# Side-chain substitutions in a minibinder against a Streptomyces killer toxin-like domain

A binder at this site has to cover aromatic and aliphatic side chains while also satisfying the charged groups and backbone atoms among them. The site belongs to a Streptomyces killer toxin-like beta/gamma crystallin domain-containing protein from Actinomycetes, and the binder is a helical protein of 63 residues. All structures here are computed models of the complex, and all binding outcomes are predictions drawn from them, not measurements.

Target sequence: MAVLTALAGTLTTVLTASPAAAAGCYEGAVSFPTQNLTVGSIRYLPSASSYYTTSSRCSDIQIDLTNNGDVYWDVRLCWWGGTCKPYQLVRANAGYVILATQVLDGTKFTIQIYNSFDWDYPVGGKVAA

Starting binder: SIEAAYEFINELGYIVHDNPGLTDEDIEGLVDALKKKVPGASQRIVNQARRFLRFIQEENRKQ

Co-folded model of the target and the binder:
Amino acid sequence: MAVLTALAGTLTTVLTASPAAAAGCYEGAVSFPTQNLTVGSIRYLPSASSYYTTSSRCSDIQIDLTNNGDVYWDVRLCWWGGTCKPYQLVRANAGYVILATQVLDGTKFTIQIYNSFDWDYPVGGKVAA
Amino acid sequence: SIEAAYEFINELGYIVHDNPGLTDEDIEGLVDALKKKVPGASQRIVNQARRFLRFIQEENRKQ
């Protein structure tokens, strides 16, 4: 089977994992789209029926909320199939905020965002885990 | 400051989370404590705090 040795073996160094495979904690963060969140409702991240999984790139679970204002969102972390941490207020446009520290790799979790404002407001951002 | 207000609101949220039996009157007492702790807090911030604490109270009642 030497027929493809030079083709497959050595050129796969050029085909080594993309830069994303070598990415640090924040370079590998997962975006969630900016969407309107109605007053008194909860947005489930990544969705109502799925979860994030922690990686070896990060030791902590962090969220960076972005939108067009210096507003605070009600945010909590929930372990998949388990309990939720208390809600905390997270300032948008302030960079990453830690939701949990020293989390084992491969841990499944979700994030909930509650709109406690008097109006509907868009929210988007990134999750680093 | 605004940051100080939200820092205190977070502390109040943890109190409500840890004490599932708090009444509506207890929640208003916590809102009053915010107004005393941060007397310059805008009505918008006070309203958000009330919504936040009442939401946690209601979440506790579902358990």

Binder helix 1 lies along the target's strand residues Y72, Q88, L89 and R91 and its loop residue P86. Helix 3 reaches the target's strand residues I42, Y72, D74, R76, L89 and Y114, along with Y87 and the loop from S116 to W119. Every substitution is in the binder, and each candidate is made from, and compared with, the best design so far.

## Candidate 1: Q48H

Q48H, in helix 3, is expected to weaken binding greatly. The glutamine hydrogen-bonds to the target's Y72 backbone and to S116, and rests against S116 and F117. Histidine still bonds to S116, adds a bond to D74 and touches Y72 and F117, but gives up the backbone bond. Binder R44 also leaves target W119. A rigid ring probably cannot reproduce the reach and geometry of the glutamine amide.

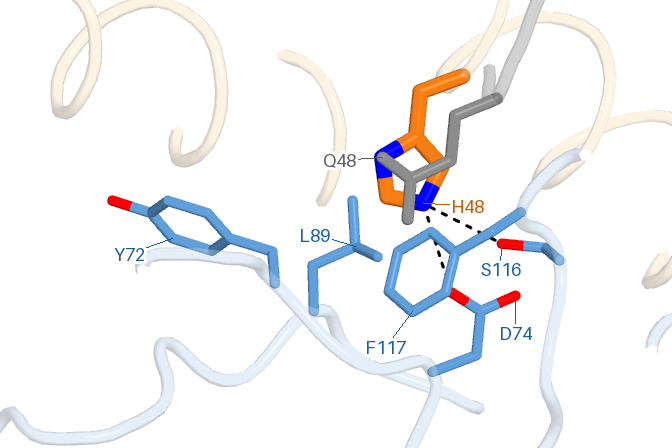
Q48H near target Y72, D74, S116 and F117, with the old side chain gray, the new one orange and target residues blue. Here and below, any dashes link polar atoms that lie close in one sampled model; the text counts only contacts that most of the models share.

## Candidate 2: N10T and K37E

With N10T and K37E in place, predicted binding is stronger than for the starting design. In helix 1, threonine preserves the asparagine's hydrogen bond to the target's L89 backbone and its contact with Q88, although it no longer packs against L89. Position 37, in helix 2, has no persistent target contact as either lysine or glutamate. The contacts do not explain the gain, and neither substitution can be credited alone. Both are carried forward.

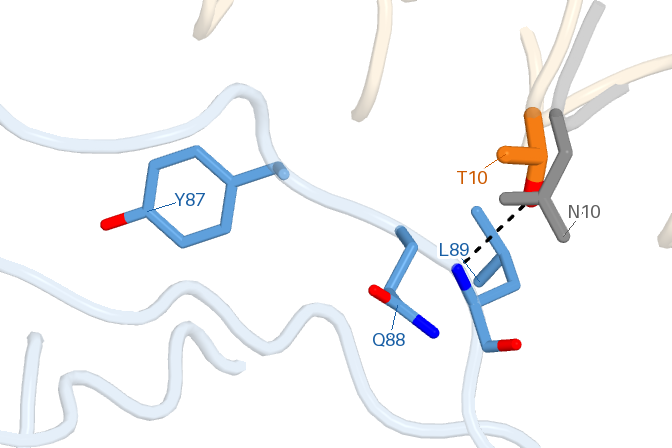
N10T beside target Y87, Q88 and L89.

## Candidate 3: F52Y

F52Y appears unfavorable to predicted binding. This helix 3 phenylalanine sits against target D74, Y87 and L89. Tyrosine keeps those neighbors and adds a hydrogen bond to the Y87 backbone. One possible reading is that the bond does not repay the cost of stripping water from the hydroxyl and fitting it into the interface.

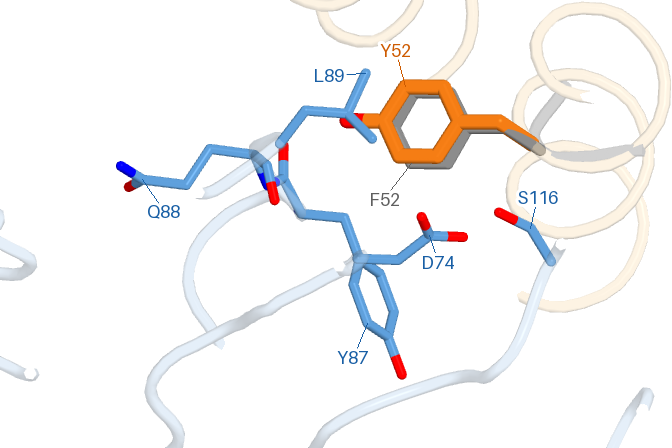
F52Y among target D74, Y87, Q88, L89 and S116.

## Candidate 4: Y6F and Y14E

In a word, the forecast for Y6F with Y14E is worse, and by a wide margin. In helix 1, Y6 normally covers target Y72 and L89, while Y14 lies against P86. The variant cannot be placed reliably on the target, so its contacts are unknown. Aromatic rings pair well with proline, which makes the glutamate a plausible cause, but the missing hydroxyl at position 6 may also matter.

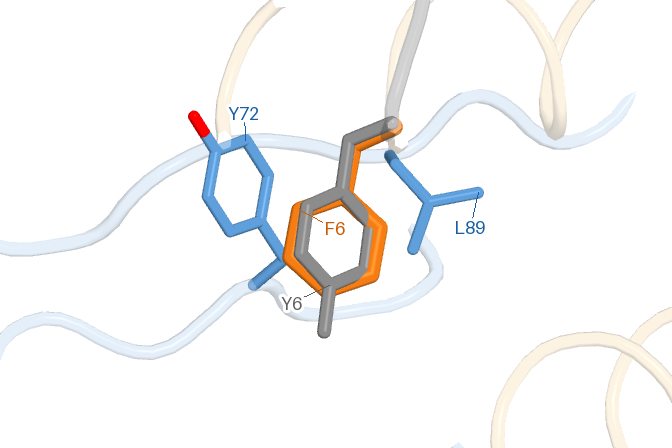
Y6F near target Y72 and L89, with the variant laid onto the earlier design's pose.

## Candidate 5: E3Q and F52M

E3Q together with F52M is expected to weaken binding sharply. Neutral glutamine cannot form the salt bridge that E3, in helix 1, makes with target R91, and it only grazes Y72. Methionine at 52 keeps D74 and L89 but loses Y87, and binder R51 comes away from target F117. Both the lost charge pair and the lost ring could contribute.

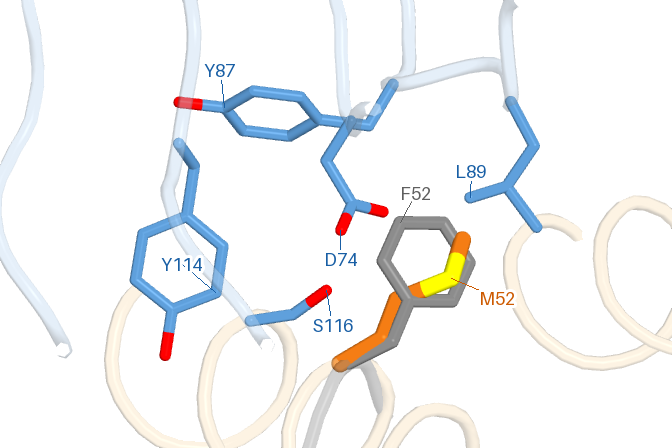
F52M near target D74, Y87, L89, Y114 and S116.

## Candidate 6: Q48N

With Q48N in place, modeled binding is far weaker than for the best design so far. No dependable bound arrangement emerges. Asparagine keeps the amide but is shorter by one methylene, so it may be unable to reach both the target's Y72 backbone and S116. Taken with Q48H, this suggests that hydrogen-bonding groups must be precisely positioned here.

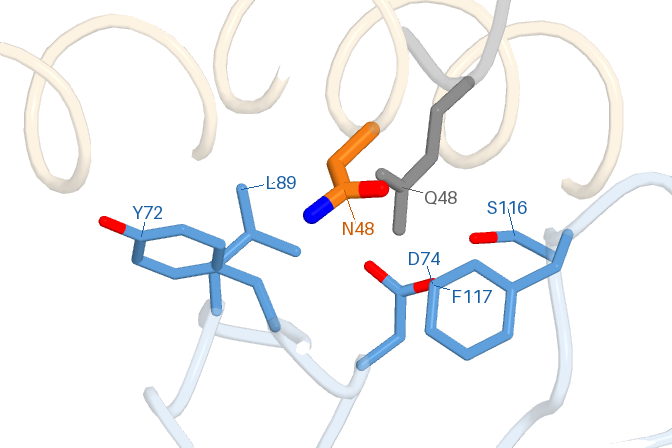
Q48N near target Y72, D74, S116 and F117.

## Candidate 7: E3W and Y6S

E3W combined with Y6S seems largely inconsequential for predicted binding. Tryptophan replaces the salt bridge to target R91 with packing against that arginine, a common partner for aromatic rings. Serine, though much smaller than tyrosine, still touches Y72 and L89, and binder I2 gains contact with target D70. The new contacts may offset the lost ring, but the individual effects are unresolved. The pair is not adopted.

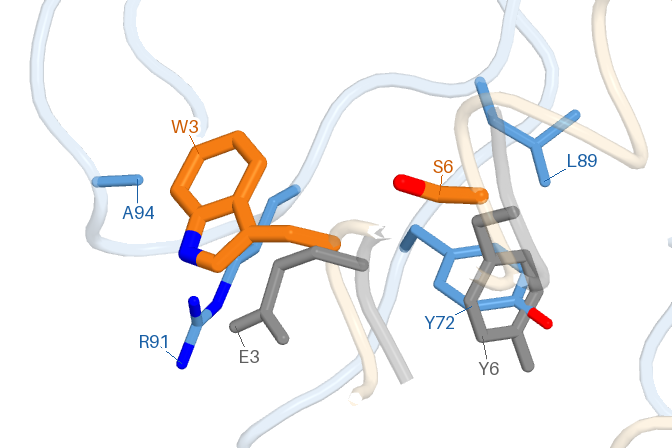
E3W and Y6S near target Y72, L89, R91 and A94.

## Candidate 8: Y14V and E59Q

The predicted verdict on Y14V with E59Q is much worse. Valine offers less surface than the tyrosine that meets target P86, and glutamine removes the charge with which E59, in helix 3, pairs with target R76. The model settles on no trustworthy complex, and either loss could be responsible.

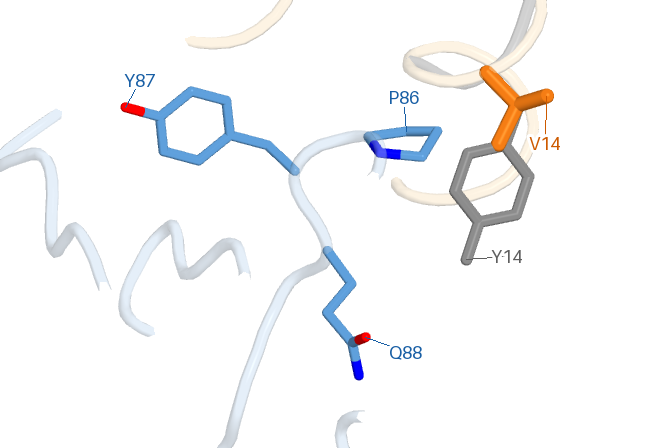
Y14V near target P86, Y87 and Q88, superposed on the earlier design's pose.

## Candidate 9: Y6E

Y6E alone is expected to weaken binding substantially. The variant's position on the target is uncertain. Glutamate would put a carboxylate where tyrosine covers target Y72 and L89, a largely nonpolar surface that offers little compensation for burying charge. Since serine is tolerated alongside W3, the ring is not essential in every context.

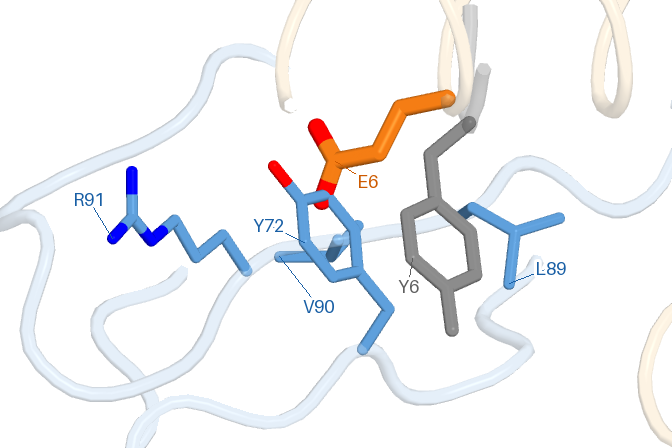
Y6E near target Y72, L89, V90 and R91, superposed on the earlier design's pose.

## Candidate 10: I2F and F52M

With I2F and F52M in place, computed binding falls far below that of the best design so far. I2, in helix 1, only brushes target Y72, and phenylalanine there makes no lasting contact. Methionine at 52 this time retains D74, Y87 and L89, yet binder R51 again loses F117. Two poor results sharing F52M suggest that a flexible chain fills this space less well than a flat ring, though it is not tested alone.

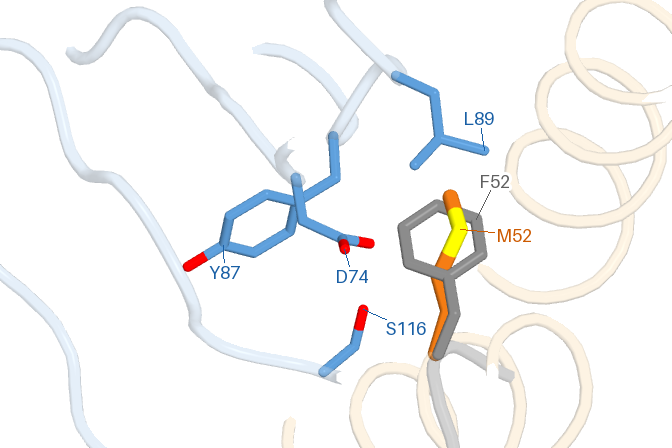
F52M among target D74, Y87, L89 and S116.

## Candidate 11: R44E and F55E

R44E with F55E appears strongly unfavorable to predicted binding. In helix 3, position 44 still touches target W119, but glutamate cannot make the cation–aromatic interaction available to arginine. At 55, glutamate keeps the phenylalanine's contacts with Y87 and Y114 but loses I42.

Elsewhere, binder N47 gains packing and a hydrogen bond with target D118, and R51 bonds to the F117 backbone. Meanwhile T10 loses Q88 and the L89 backbone, and Y14 loses P86. The binder may be tilting toward the D118 loop at the expense of helix 1.

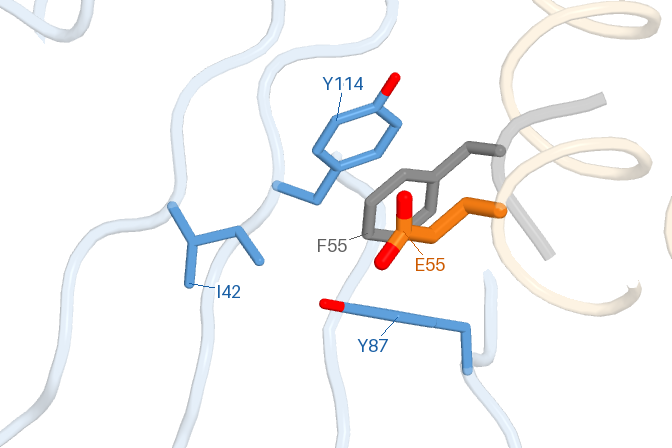
F55E beside target I42, Y87 and Y114.

## Candidate 12: R51E

Summed up briefly, the prediction for R51E is far worse. This helix 3 arginine lies along target S116, F117 and D118 and forms a salt bridge with D118. With glutamate, no convincing complex is obtained. The likely reason is that charge reversal turns attraction to D118 into repulsion.

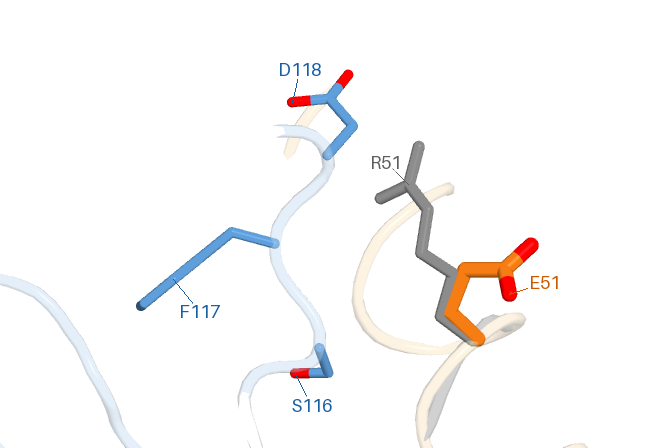
R51E near target S116, F117 and D118, superposed on the earlier design's pose.

## Candidate 13: Y6A and Y14L

Y6A together with Y14L is expected to weaken binding severely. The substitutions remove the rings that meet target Y72 and L89 at position 6 and P86 at position 14, and the resulting binder has no well-defined placement. Both replacements are nonpolar, so hydrophobicity alone seems insufficient, although the loss cannot be assigned to either position.

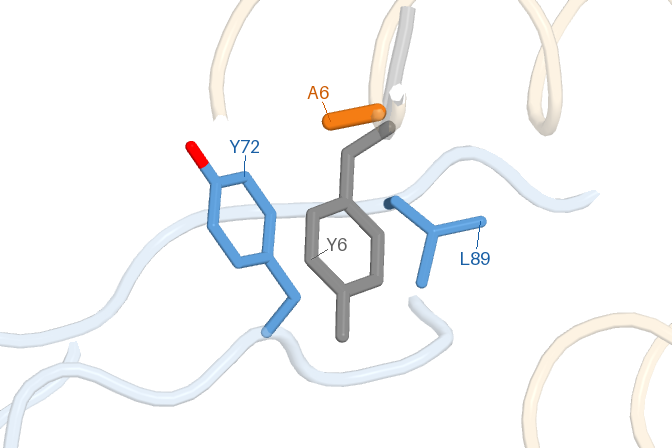
Y6A near target Y72 and L89, superposed on the earlier design's pose.

## Candidate 14: F55H

With F55H in place, predicted binding is stronger than for the best design so far. Histidine retains the phenylalanine's contacts with target I42, Y87 and Y114 and adds a hydrogen bond to Y87. Binder I56 also comes against Y87, while R51 loses F117, a loss that is evidently tolerable here. Unlike glutamate, histidine keeps a flat ring, which probably lets it add a polar interaction without sacrificing packing. F55H is carried forward.

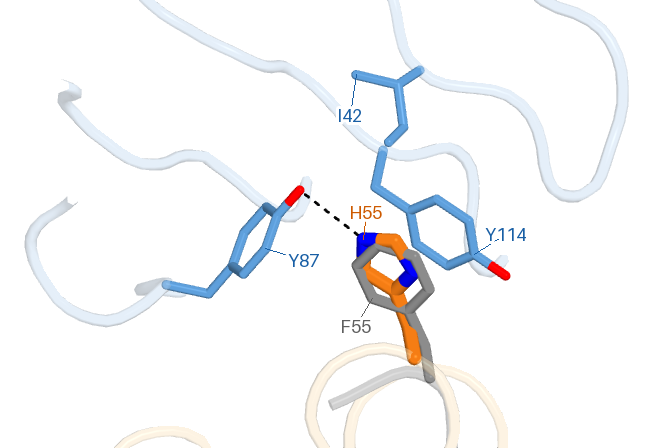
F55H beside target I42, Y87 and Y114.

## Candidate 15: I2T and Y6Q

I2T with Y6Q appears highly unfavorable to predicted binding. Threonine, like isoleucine, only skims target Y72, and glutamine still meets Y72 and L89. Binder R51 gains hydrogen bonds to the backbone of S116 and F117, but T10 loses its bond to the L89 backbone. As in candidate 11, gains at the loop may not make up for a looser helix 1.

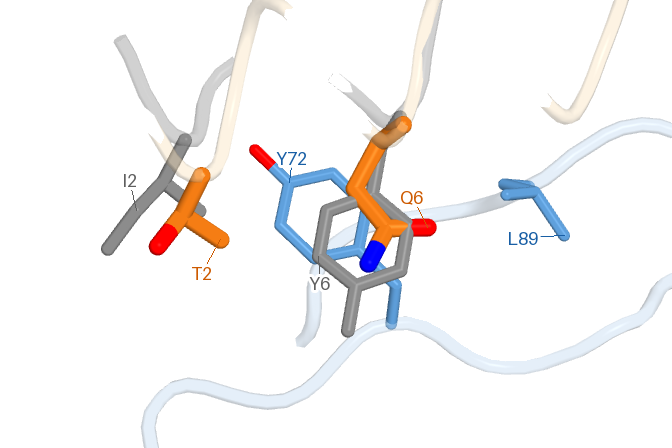
Y6Q and I2T near target Y72 and L89.

## Candidate 16: H17W

In a word, the modeled outcome of H17W is worse. Histidine at this helix 1 position rests against target P86, and tryptophan does the same without finding another partner. The extra bulk apparently brings no benefit, but the contacts do not explain the decline.

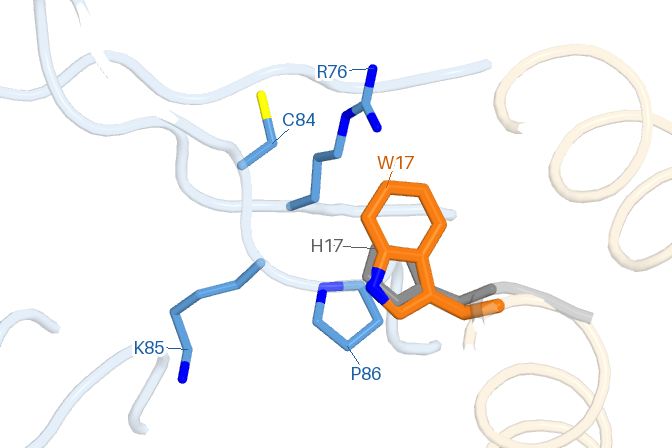
H17W near target R76, C84, K85 and P86.

## Final design and target preferences

The best design overall is candidate 14, which carries N10T, K37E and F55H. It is predicted to bind far better than the starting design, and its interface is modeled with confidence.

Final binder: SIEAAYEFITELGYIVHDNPGLTDEDIEGLVDALKKEVPGASQRIVNQARRFLRHIQEENRKQ

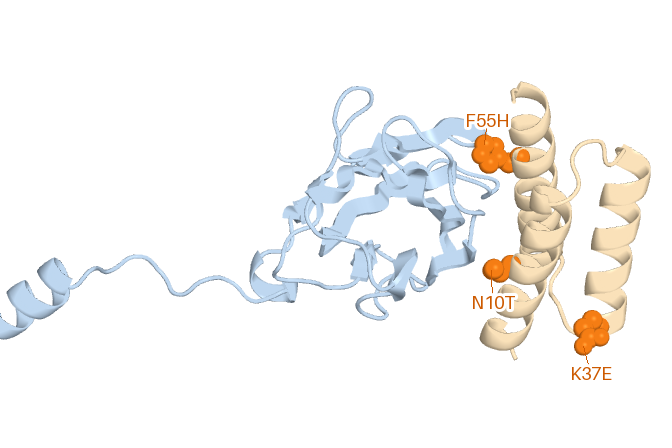
The final complex, with the target pale blue, the binder pale orange and side chains that differ from the start as orange spheres.

On binder helix 3, the predictions favor glutamine at 48, reaching the target's Y72 backbone and S116, and a positive charge at 51 opposite D118. They favor phenylalanine at 52 against D74, Y87 and L89, and histidine at 55, which lies among I42, Y87 and Y114 and hydrogen-bonds to Y87.

On helix 1, they favor keeping the bond from position 10 to the target's L89 backbone, supplied here by threonine. Tyrosine at 6 over Y72 and L89 is the safest choice, although serine is tolerated together with W3. Y14 and H17 are best retained against P86. The evidence for Y14 comes only from paired substitutions, as does that for binder E3, R44 and E59, which meet target R91, W119 and R76, respectively.

The predictions disfavor acidic residues at 6 and 51, a shorter or more rigid side chain at 48, an added hydroxyl at 52 and tryptophan at 17. Less certainly, they disfavor methionine at 52 and glutamate at 55. An added hydrogen bond is no guarantee of improvement, and seems most useful where the existing packing is preserved.